Side-chain swaps in a minibinder against a Peptostreptococcaceae protein

The starting design was a 69-residue helical minibinder directed at a dinitrogenase iron-molybdenum cofactor protein from Peptostreptococcaceae, possibly a single domain of it.

Target: MKICFPVKEDKGLDSVLYGHFGTAPIFIVCDTETGEFEAVENGHLDPATGKHPEGQCNPVKALNGAVVDVAVVAGIGKGAMMKLGEAGISVYQGNSLLNVKGNLDMIKEGKLILFDINKTCLHHH

Starting design: QQQQITEEQAERLLEQMKQMEEVAEEEGEEVYPDFELIESVIESGVPEEIRREMERLYRKLLRRRRQSQ

Predicted structure:
């Protein structure tokens, strides 16, 4: 299973999650079967601005040809969530307090949950 | 909740929230963080400067979610 993590800087498994999938400068892609990981530069950023071309979100193009099964994110836009889902990529809610290694350990232990943008808990206690 | 949140962890979350709000404002996009985690960190006794800024960003991100209905 291949898991991608949006990050700001490539520090391997020590990398800190970036707050937004579509504009992350780098993705760390981990293969849970081999234990290998690599850094993939975002393939859908304007190098002059660091943002989407003309404000368009294309998370599959951002992955720059990397094939992944799962994304673990600190935050995500609605459009990116829908497009990842259409591509068959499951999106998990990452733990923003942990680095890539911590989040990798949590998902391997079944401790992360699928991201649910419809989870509005303003009235729950 | 007996979770100890370090200042470094709180600053990491705050930086991520800044990244989210910047994109949400510039692109008019709904960006969804883990609101429950943010609330937990705000209540955990982090330094007041961090707490205030985190609360400000929290309310901005929450307001954008409501406008998306």
């Amino acid at each position: 299973m291949k898991i991608c993590f949006p990050v700001k800087e490539d520090k391997g498994l020590d990398s800190v999650l970036y707050g937004h999938f579509g504009t992350a400068p780098i993705f760390i892609v981990c293969d849970t079967e081999t234990g290998e990981f690599e850094a993939v530069e975002n393939g859908h950023l304007d190098p002059a601005t660091g943002k989407h071309p003309e404000g368009q979100c294309n998370p599959v193009k951002a992955l720059n040809g990397a094939v992944v099964d799962v994304a673990v994110v600190a935050g995500i836009g609605k459009g990116a969530m829908m497009k990842l889902g259409e591509a068959g990529i499951s999106v998990y809610q990452g733990n923003s307090l942990l680095n890539v290694k911590g989040n990798l350990d949590m998902i391997k232990e079944g401790k992360l949950i699928l991201f649910d943008i419809n989870k509005t808990c303003l009235h729950h206690h | 909740q007996q979770q100890q949140i370090t200042e470094e962890q709180a600053e990491r979350l705050l930086e991520q929230m800044k990244q989210m709000e910047e994109v949400a404002e510039e692109e008019g996009e709904e960006v969804y963080p883990d609101f429950e985690l943010i609330e937990s960190v705000i209540e955990s006794g982090v330094p007041e400067e961090i707490r205030r800024e985190m609360e400000r960003l929290y309310r901005k991100l929450l307001r954008r979610r409501r406008q998306s209905q």

The binder's first helix lay along the target's loops, from L97 past V16–H20 to K51 and H52. The binder loop that followed reached the target's I76 and F115, and the second helix returned to L97. Every structure here, and every gain, loss or tie, was computed rather than measured. Each step altered the running best, and its swaps were carried forward only where stated.

1. The swaps were E27→K, V31→I and R66→Q. E27 had rested against the target's H52 and V31 against its H20, while R66 had no lasting contact. Predicted binding was about unchanged. K27 and I31 kept the same partners and Q66 stayed free, suggesting that the H52 contact did not require a negative charge.

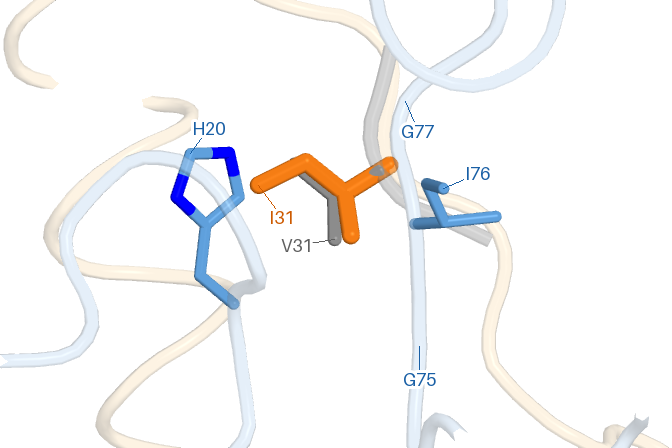
V31→I beside the target's H20 and G75–G77, with the old side chain gray, the new one orange and target residues blue. Dashes in these pictures mark polar contacts in a single prediction; the text counts only contacts that most of the models share.

2. R12→K came with M20→E. R12 had touched the target's V16 and hydrogen-bonded to its L97 backbone, and M20 had lain on the target's G19 and A74. The variant was a poorer predicted binder. K12 kept V16 but lost the bond, E20 only grazed the surface, and the backbone bond from binder Y32 to target I76 disappeared. A carboxylate probably suited this small, uncharged patch less than methionine did.

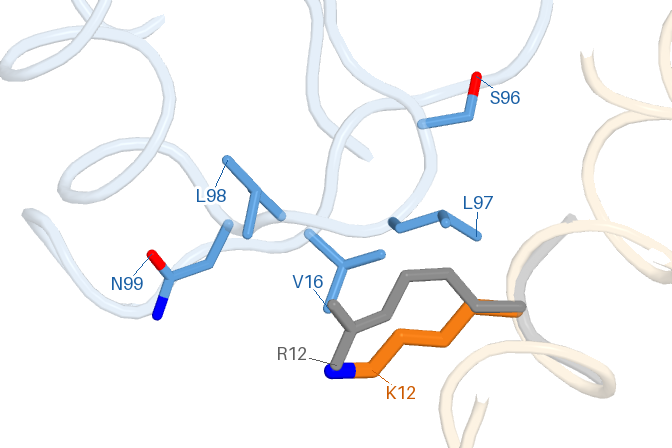
R12→K near the target's V16 and S96–N99.

3. This step combined Q9→Y, E26→D, E27→L and E29→K. Q9 had met the target's L97, E26 had formed a salt bridge with its K51, E27 had touched its H52, and E29 had hydrogen-bonded to its H20. A far poorer predicted binder resulted. It could not be placed reliably on the target, so its contacts were unknown. Shortening one acid and reversing another's charge may have disrupted their polar pairings.

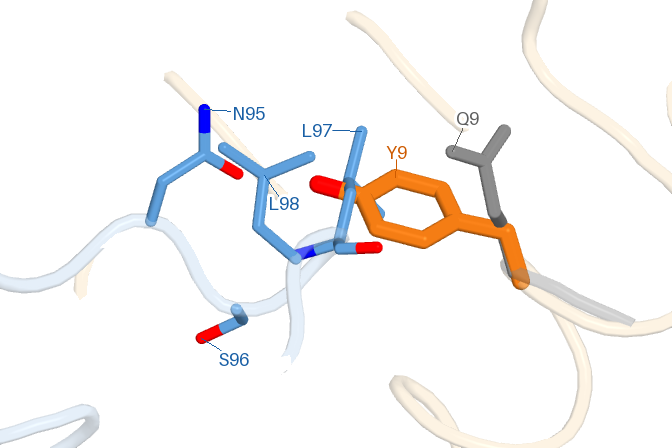
Q9→Y laid onto the earlier design's pose, beside the target's N95–L98.

4. Next came R12→Q, E27→Y and P33→L. R12 had engaged the target's V16 and L97 backbone, E27 its H52, and P33 had brushed its A74, G75 and F115. The trio made a better predicted binder and became the running best. Q12 kept V16 and bonded to the target's S96 backbone, Y27 spread across its H52 and G55, and L33 still touched only lightly. Binder M20 moved toward the target's H20. A broader aromatic contact and a freer loop may both have helped.

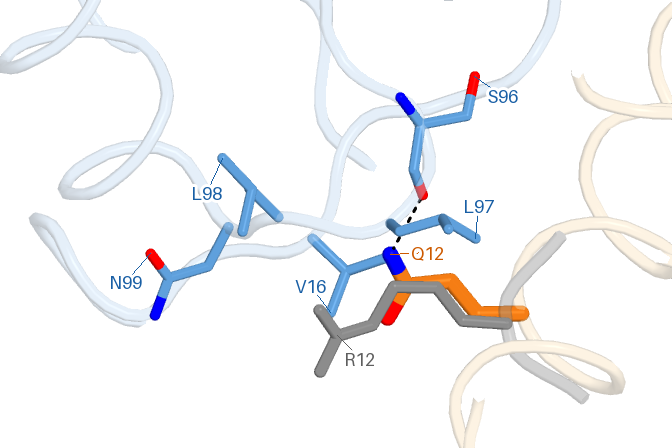
R12→Q with the target's V16 and S96–N99.

5. E15→K, Q16→F, L33→I and L37→T were made together. E15 had grazed the target's K8, and L33 the patch around its G75. Q16 had hydrogen-bonded to the target's S96 and L17 backbone, and L37 had covered its S96 and L97. This was a far poorer predicted binder, with no trustworthy placement. Phenylalanine cannot supply glutamine's side-chain hydrogen bonds, a plausible cause, though the other swaps could have contributed.

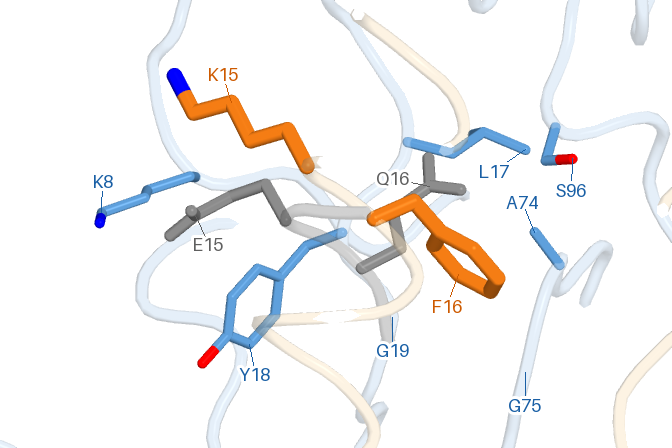
Q16→F and E15→K near the target's K8, L17–G19 and S96.

6. The binder's central loop received E29→D, V31→S and L33→Y. E29 had touched the target's G77 and bonded to its G79 backbone, while V31 and L33 had only skimmed the neighbouring surface. The predicted binder was poorer. D29 bonded to the target's K78 backbone instead, S31 remained marginal, and Y33 pressed on its G75. The shorter acid or the bulky ring may have fitted this tight stretch badly.

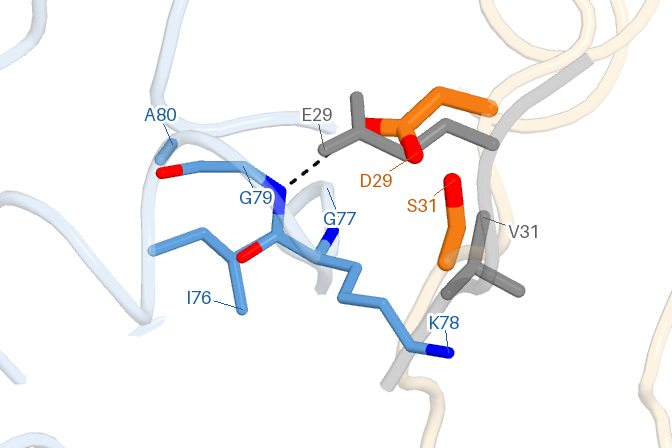
E29→D and V31→S along the target's I76–A80.

7. The swaps were Q3→L, Q4→I, V23→G and Y32→L. Neither glutamine had held the target. V23 had sat on the target's H20 and T23, and Y32 had bonded backbone to backbone with its I76 while touching its K78, M81, F115 and I117. Together they gave a better predicted binder, the new running best. L32 kept the bond and nestled against the target's I76, M81 and F115, L3 grazed its L97, and I4 stayed free. G23 scarcely met the target, but binder Y27 now reached target T23, perhaps using the room that valine had left.

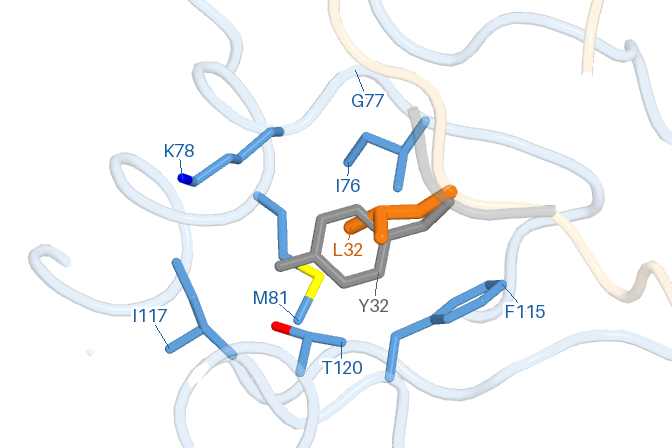
Y32→L among the target's I76, K78, M81, F115 and I117.

8. I5→V was paired with E49→S. I5 had brushed the target's L97, and E49, in the third helix, had no regular partner. The variant was neither a better nor a poorer predicted binder. V5 kept the light touch, S49 stayed clear, and binder V41 met target L97. Both swapped positions appeared peripheral.

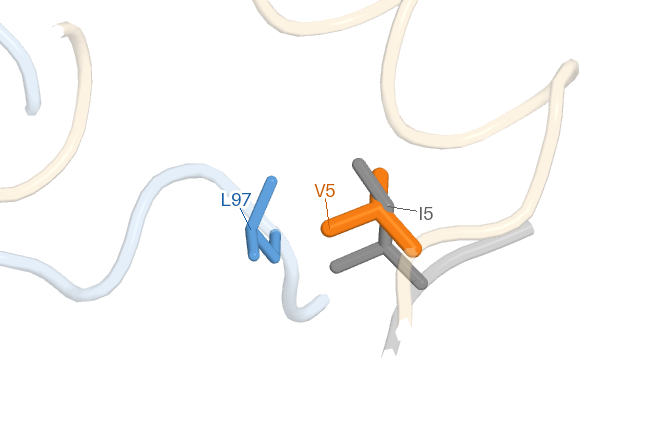
I5→V beside the target's L97.

9. E53→Q accompanied R66→A. E53 had been away from the interface, whereas R66 now lay against the target's K78, one positive charge beside another. The pair yielded a better predicted binder and was carried forward. A66 still touched K78, and Q53 touched nothing on the target. Relief of repulsion was the likeliest reason. That would also fit the tie in step 1, when R66 had not been in steady contact.

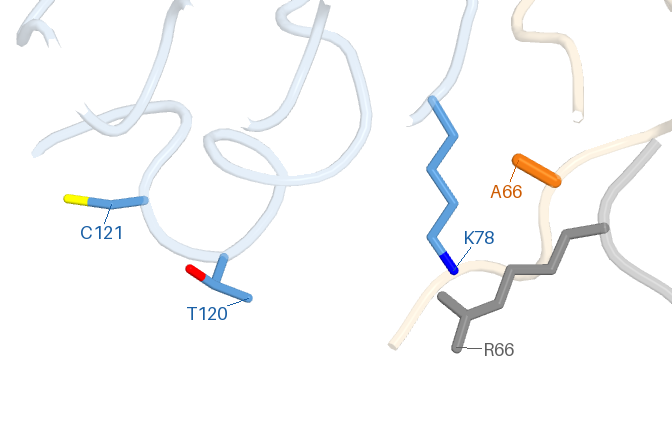
R66→A near the target's K78, T120 and C121.

10. This step brought Q12→M, G23→H, L32→V and A66→L. Q12 had touched the target's V16 and bonded to its S96 backbone, G23 had grazed its H20, L32 had held its I76, K78 and F115, and A66 had met its K78. The result was a poorer predicted binder. M12 lost the bond. H23 bonded to target T23, but binder Y27 lost that residue. V32 kept the backbone bond, and L66 added the target's I117. The new contacts apparently did not repay the losses.

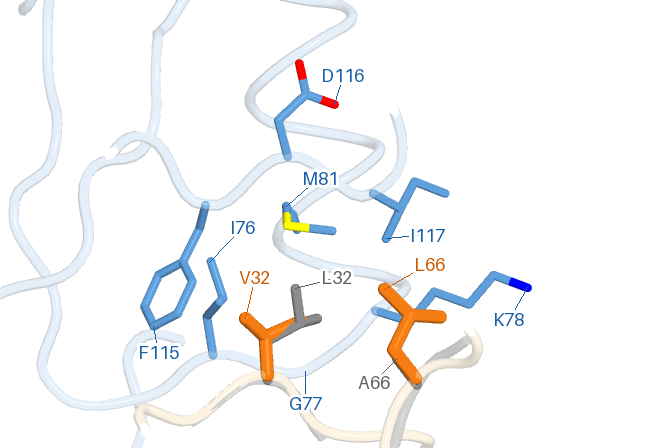
L32→V and A66→L around the target's I76, K78, M81, F115 and I117.

11. Q12→Y, G23→H, A24→H and V31→M all enlarged side chains. Q12 had engaged the target's V16 and S96, G23 and A24 had skimmed its H20, and V31 its I76. Out came a far poorer predicted binder, in a shifted pose. Y12 lacked the backbone bond, H23 again took target T23 in place of binder Y27, and H24 found no partner. M31 reached the target's H20 and G77, while binder E29 lost its bond to H20. Crowding around that histidine was a likely cause.

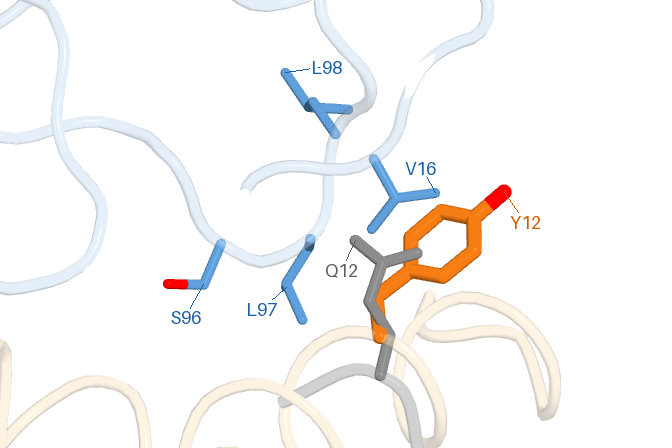
Q12→Y beside the target's V16 and S96–L98.

12. E8→A and E43→A removed two acids that had no lasting contact with the target. Predicted binding stayed level. Neither alanine reached the target, so these charges seemed dispensable.

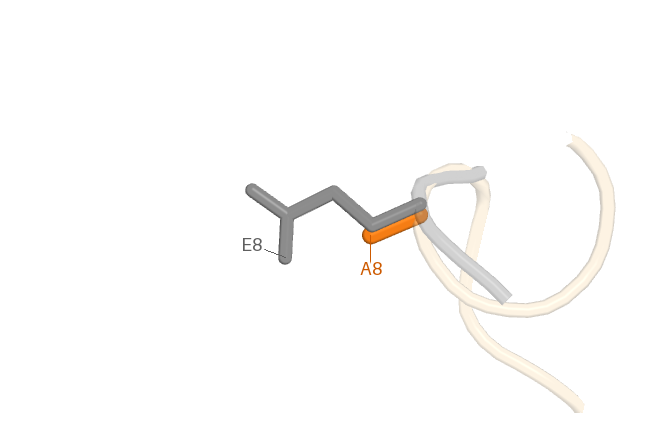
E8→A, with no target residue close enough to draw.

13. E22→A and F35→Y changed residues that had stood clear of the target. The design became a poorer predicted binder. Neither new side chain made contact, yet binder M20 left the target's H20, G75 and I76 for A74, and binder Y27 gained a bond to target H52 and a contact with C57. The effect was presumably indirect, and the contacts did not reveal its origin.

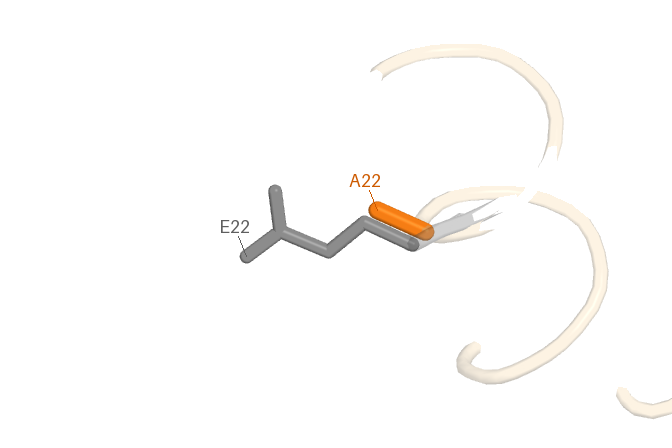
E22→A, with no target residue within drawing range.

14. The swaps were Q16→S, Q19→Y, L32→K and L33→F. Q16 had bonded to the target's L17 and S96, and Q19 had lain on its Y18 and bonded to its G19 backbone. L32 had held the target's I76, K78 and F115, with L33 lightly touching nearby. They produced a far poorer predicted binder. S16 bonded only to the target's G19, and Y19 turned to its K8 while keeping Y18. K32 retained the backbone bond but lost the packing against I76, and F33 pressed on the target's A74 and G75. Losing the glutamines' bonds and putting a charge on a greasy patch were both probably costly.

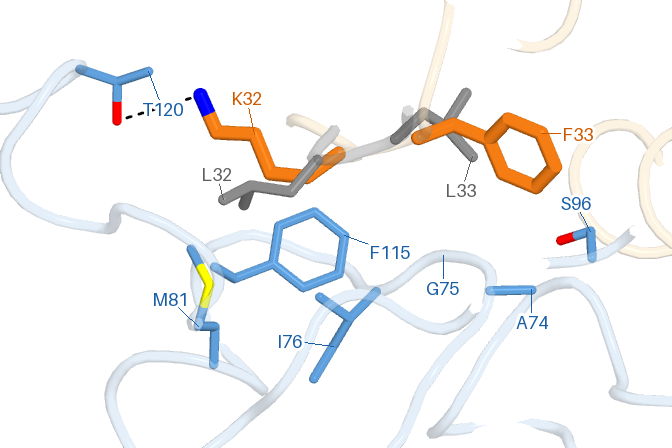
L32→K and L33→F near the target's A74–I76, M81 and F115.

15. E43→A was joined by Q67→A. E43 had been free, and Q67 had just reached the target's K78. The variant was a comparable predicted binder. Neither alanine touched the target, so the glancing contact seemed to matter little.

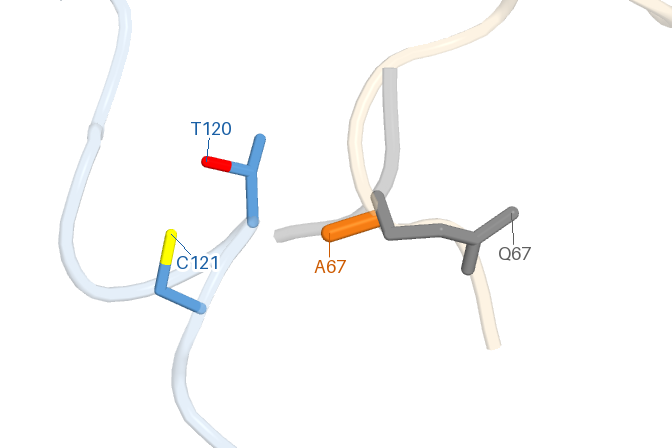
Q67→A near the target's T120 and C121.

16. M20→T came with E30→D. M20 had spanned the target's G19, H20, G75 and I76, and E30 had held its K78 through packing, a backbone bond and a salt bridge. The shorter pair made a poorer predicted binder. T20 offered only a bond to the target's G19 backbone, and D30 kept only its backbone bond. Both positions probably needed the longer reach.

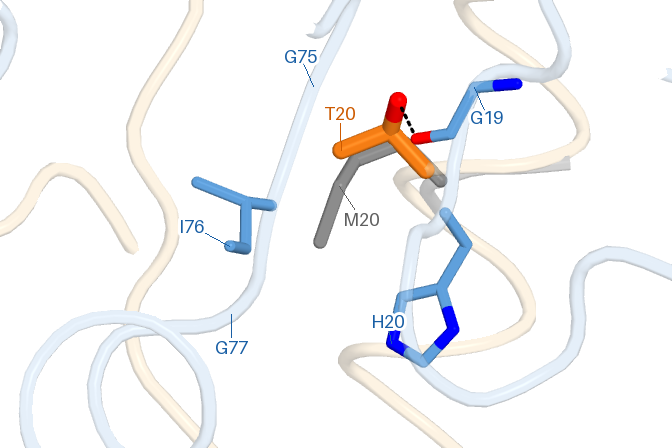
M20→T facing the target's G19, H20 and G75–G77.

17. I5→V, E21→V and V46→I were combined. Only I5 had touched the target, faintly, at L97. As a predicted binder, the design held its ground. V5 kept that touch, V21 and I46 stayed away, and binder V41 again met target L97 without evident benefit.

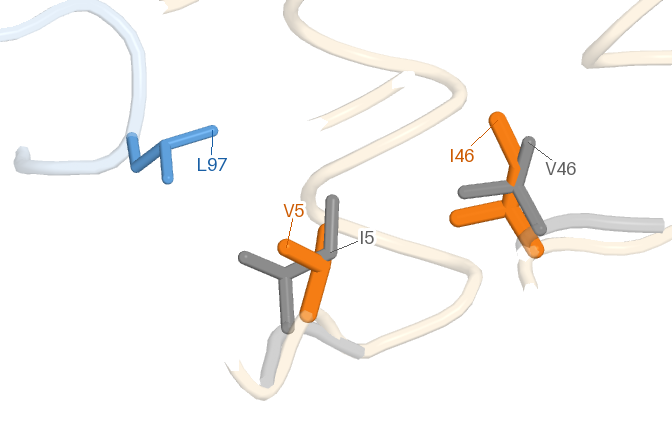
I5→V and V46→I, with the target's L97.

18. The swaps were L13→F, A24→M, L32→V and L37→Q. L13 had skimmed the target's S96 and L97, A24 its H20, L32 had held the patch around its I76, and L37 had rested on its L97. This predicted binder was poorer. F13 met the target's S96, M24 stayed marginal, and V32 kept leucine's contacts and added M81. Q37 bonded to the target's N95 and S96 but left L97, which binder Q9 also lost. Uncovering that leucine probably outweighed the new bonds.

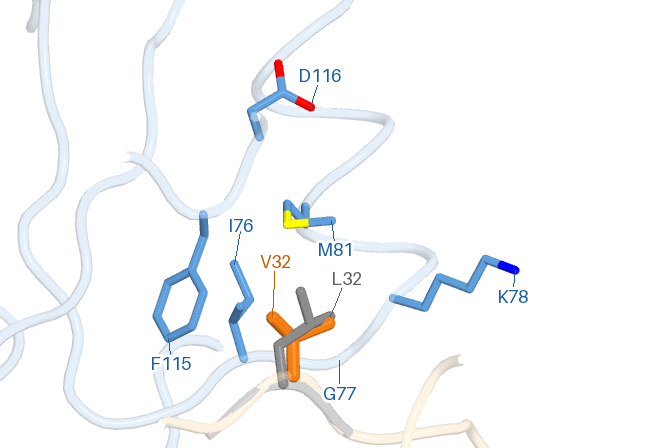
L32→V among the target's I76, K78, M81 and F115.

19. E21→V was combined with L33→P. E21 had no target partner, and L33 had brushed the target's A74, G75, Q93 and F115. A poorer predicted binder emerged. V21 stayed free and P33 brushed the same residues, but binder M20 and L32 both lost their packing against target I76, and M20 also left H20. Since E21→V had been tolerated in step 17, proline was the likelier cause, perhaps by constraining the loop.

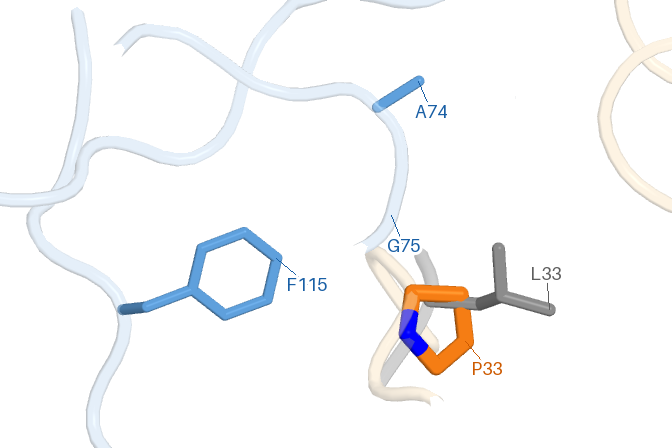
L33→P beside the target's A74, G75 and F115.

The overall best was the design from step 9, a far better predicted binder than the start, with a confidently modelled interface. It carried Q3→L, Q4→I, R12→Q, V23→G, E27→Y, Y32→L, P33→L, E53→Q and R66→A.

Final design: QQLIITEEQAEQLLEQMKQMEEGAEEYGEEVLLDFELIESVIESGVPEEIRRQMERLYRKLLRRRAQSQ

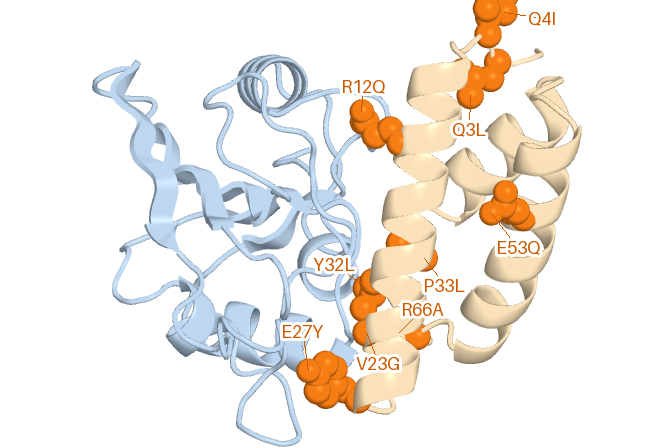
The whole final complex, with the target pale blue, the binder pale orange and side chains that differ from the start as orange spheres.

Because swaps came in groups, individual preferences remained inferences. The predictions favored glutamines at binder positions 9, 12, 16 and 19, where they could hydrogen-bond to the target's exposed loop backbone at L97, S96, L17 and G19. They favored a long nonpolar M20 across the target's G19, H20, G75 and I76, and L37 over its L97. A tiny residue at binder position 23 went well with Y27 against the target's T23 and H52. In the binder's loop, L32 paired a backbone bond to target I76 with hydrophobic packing, and leucine was preferred to proline at 33. Binder E26, E29, E30 and D34 supplied polar partners for the target's K51, H20, K78 and Q93, with a small neutral residue at 66 beside K78.

The predictions disfavored added bulk around the target's H20, positive charge near its K78, aromatic rings at binder position 33, shortened interface glutamates, and polar replacements for the binder's M20, L32 or L37.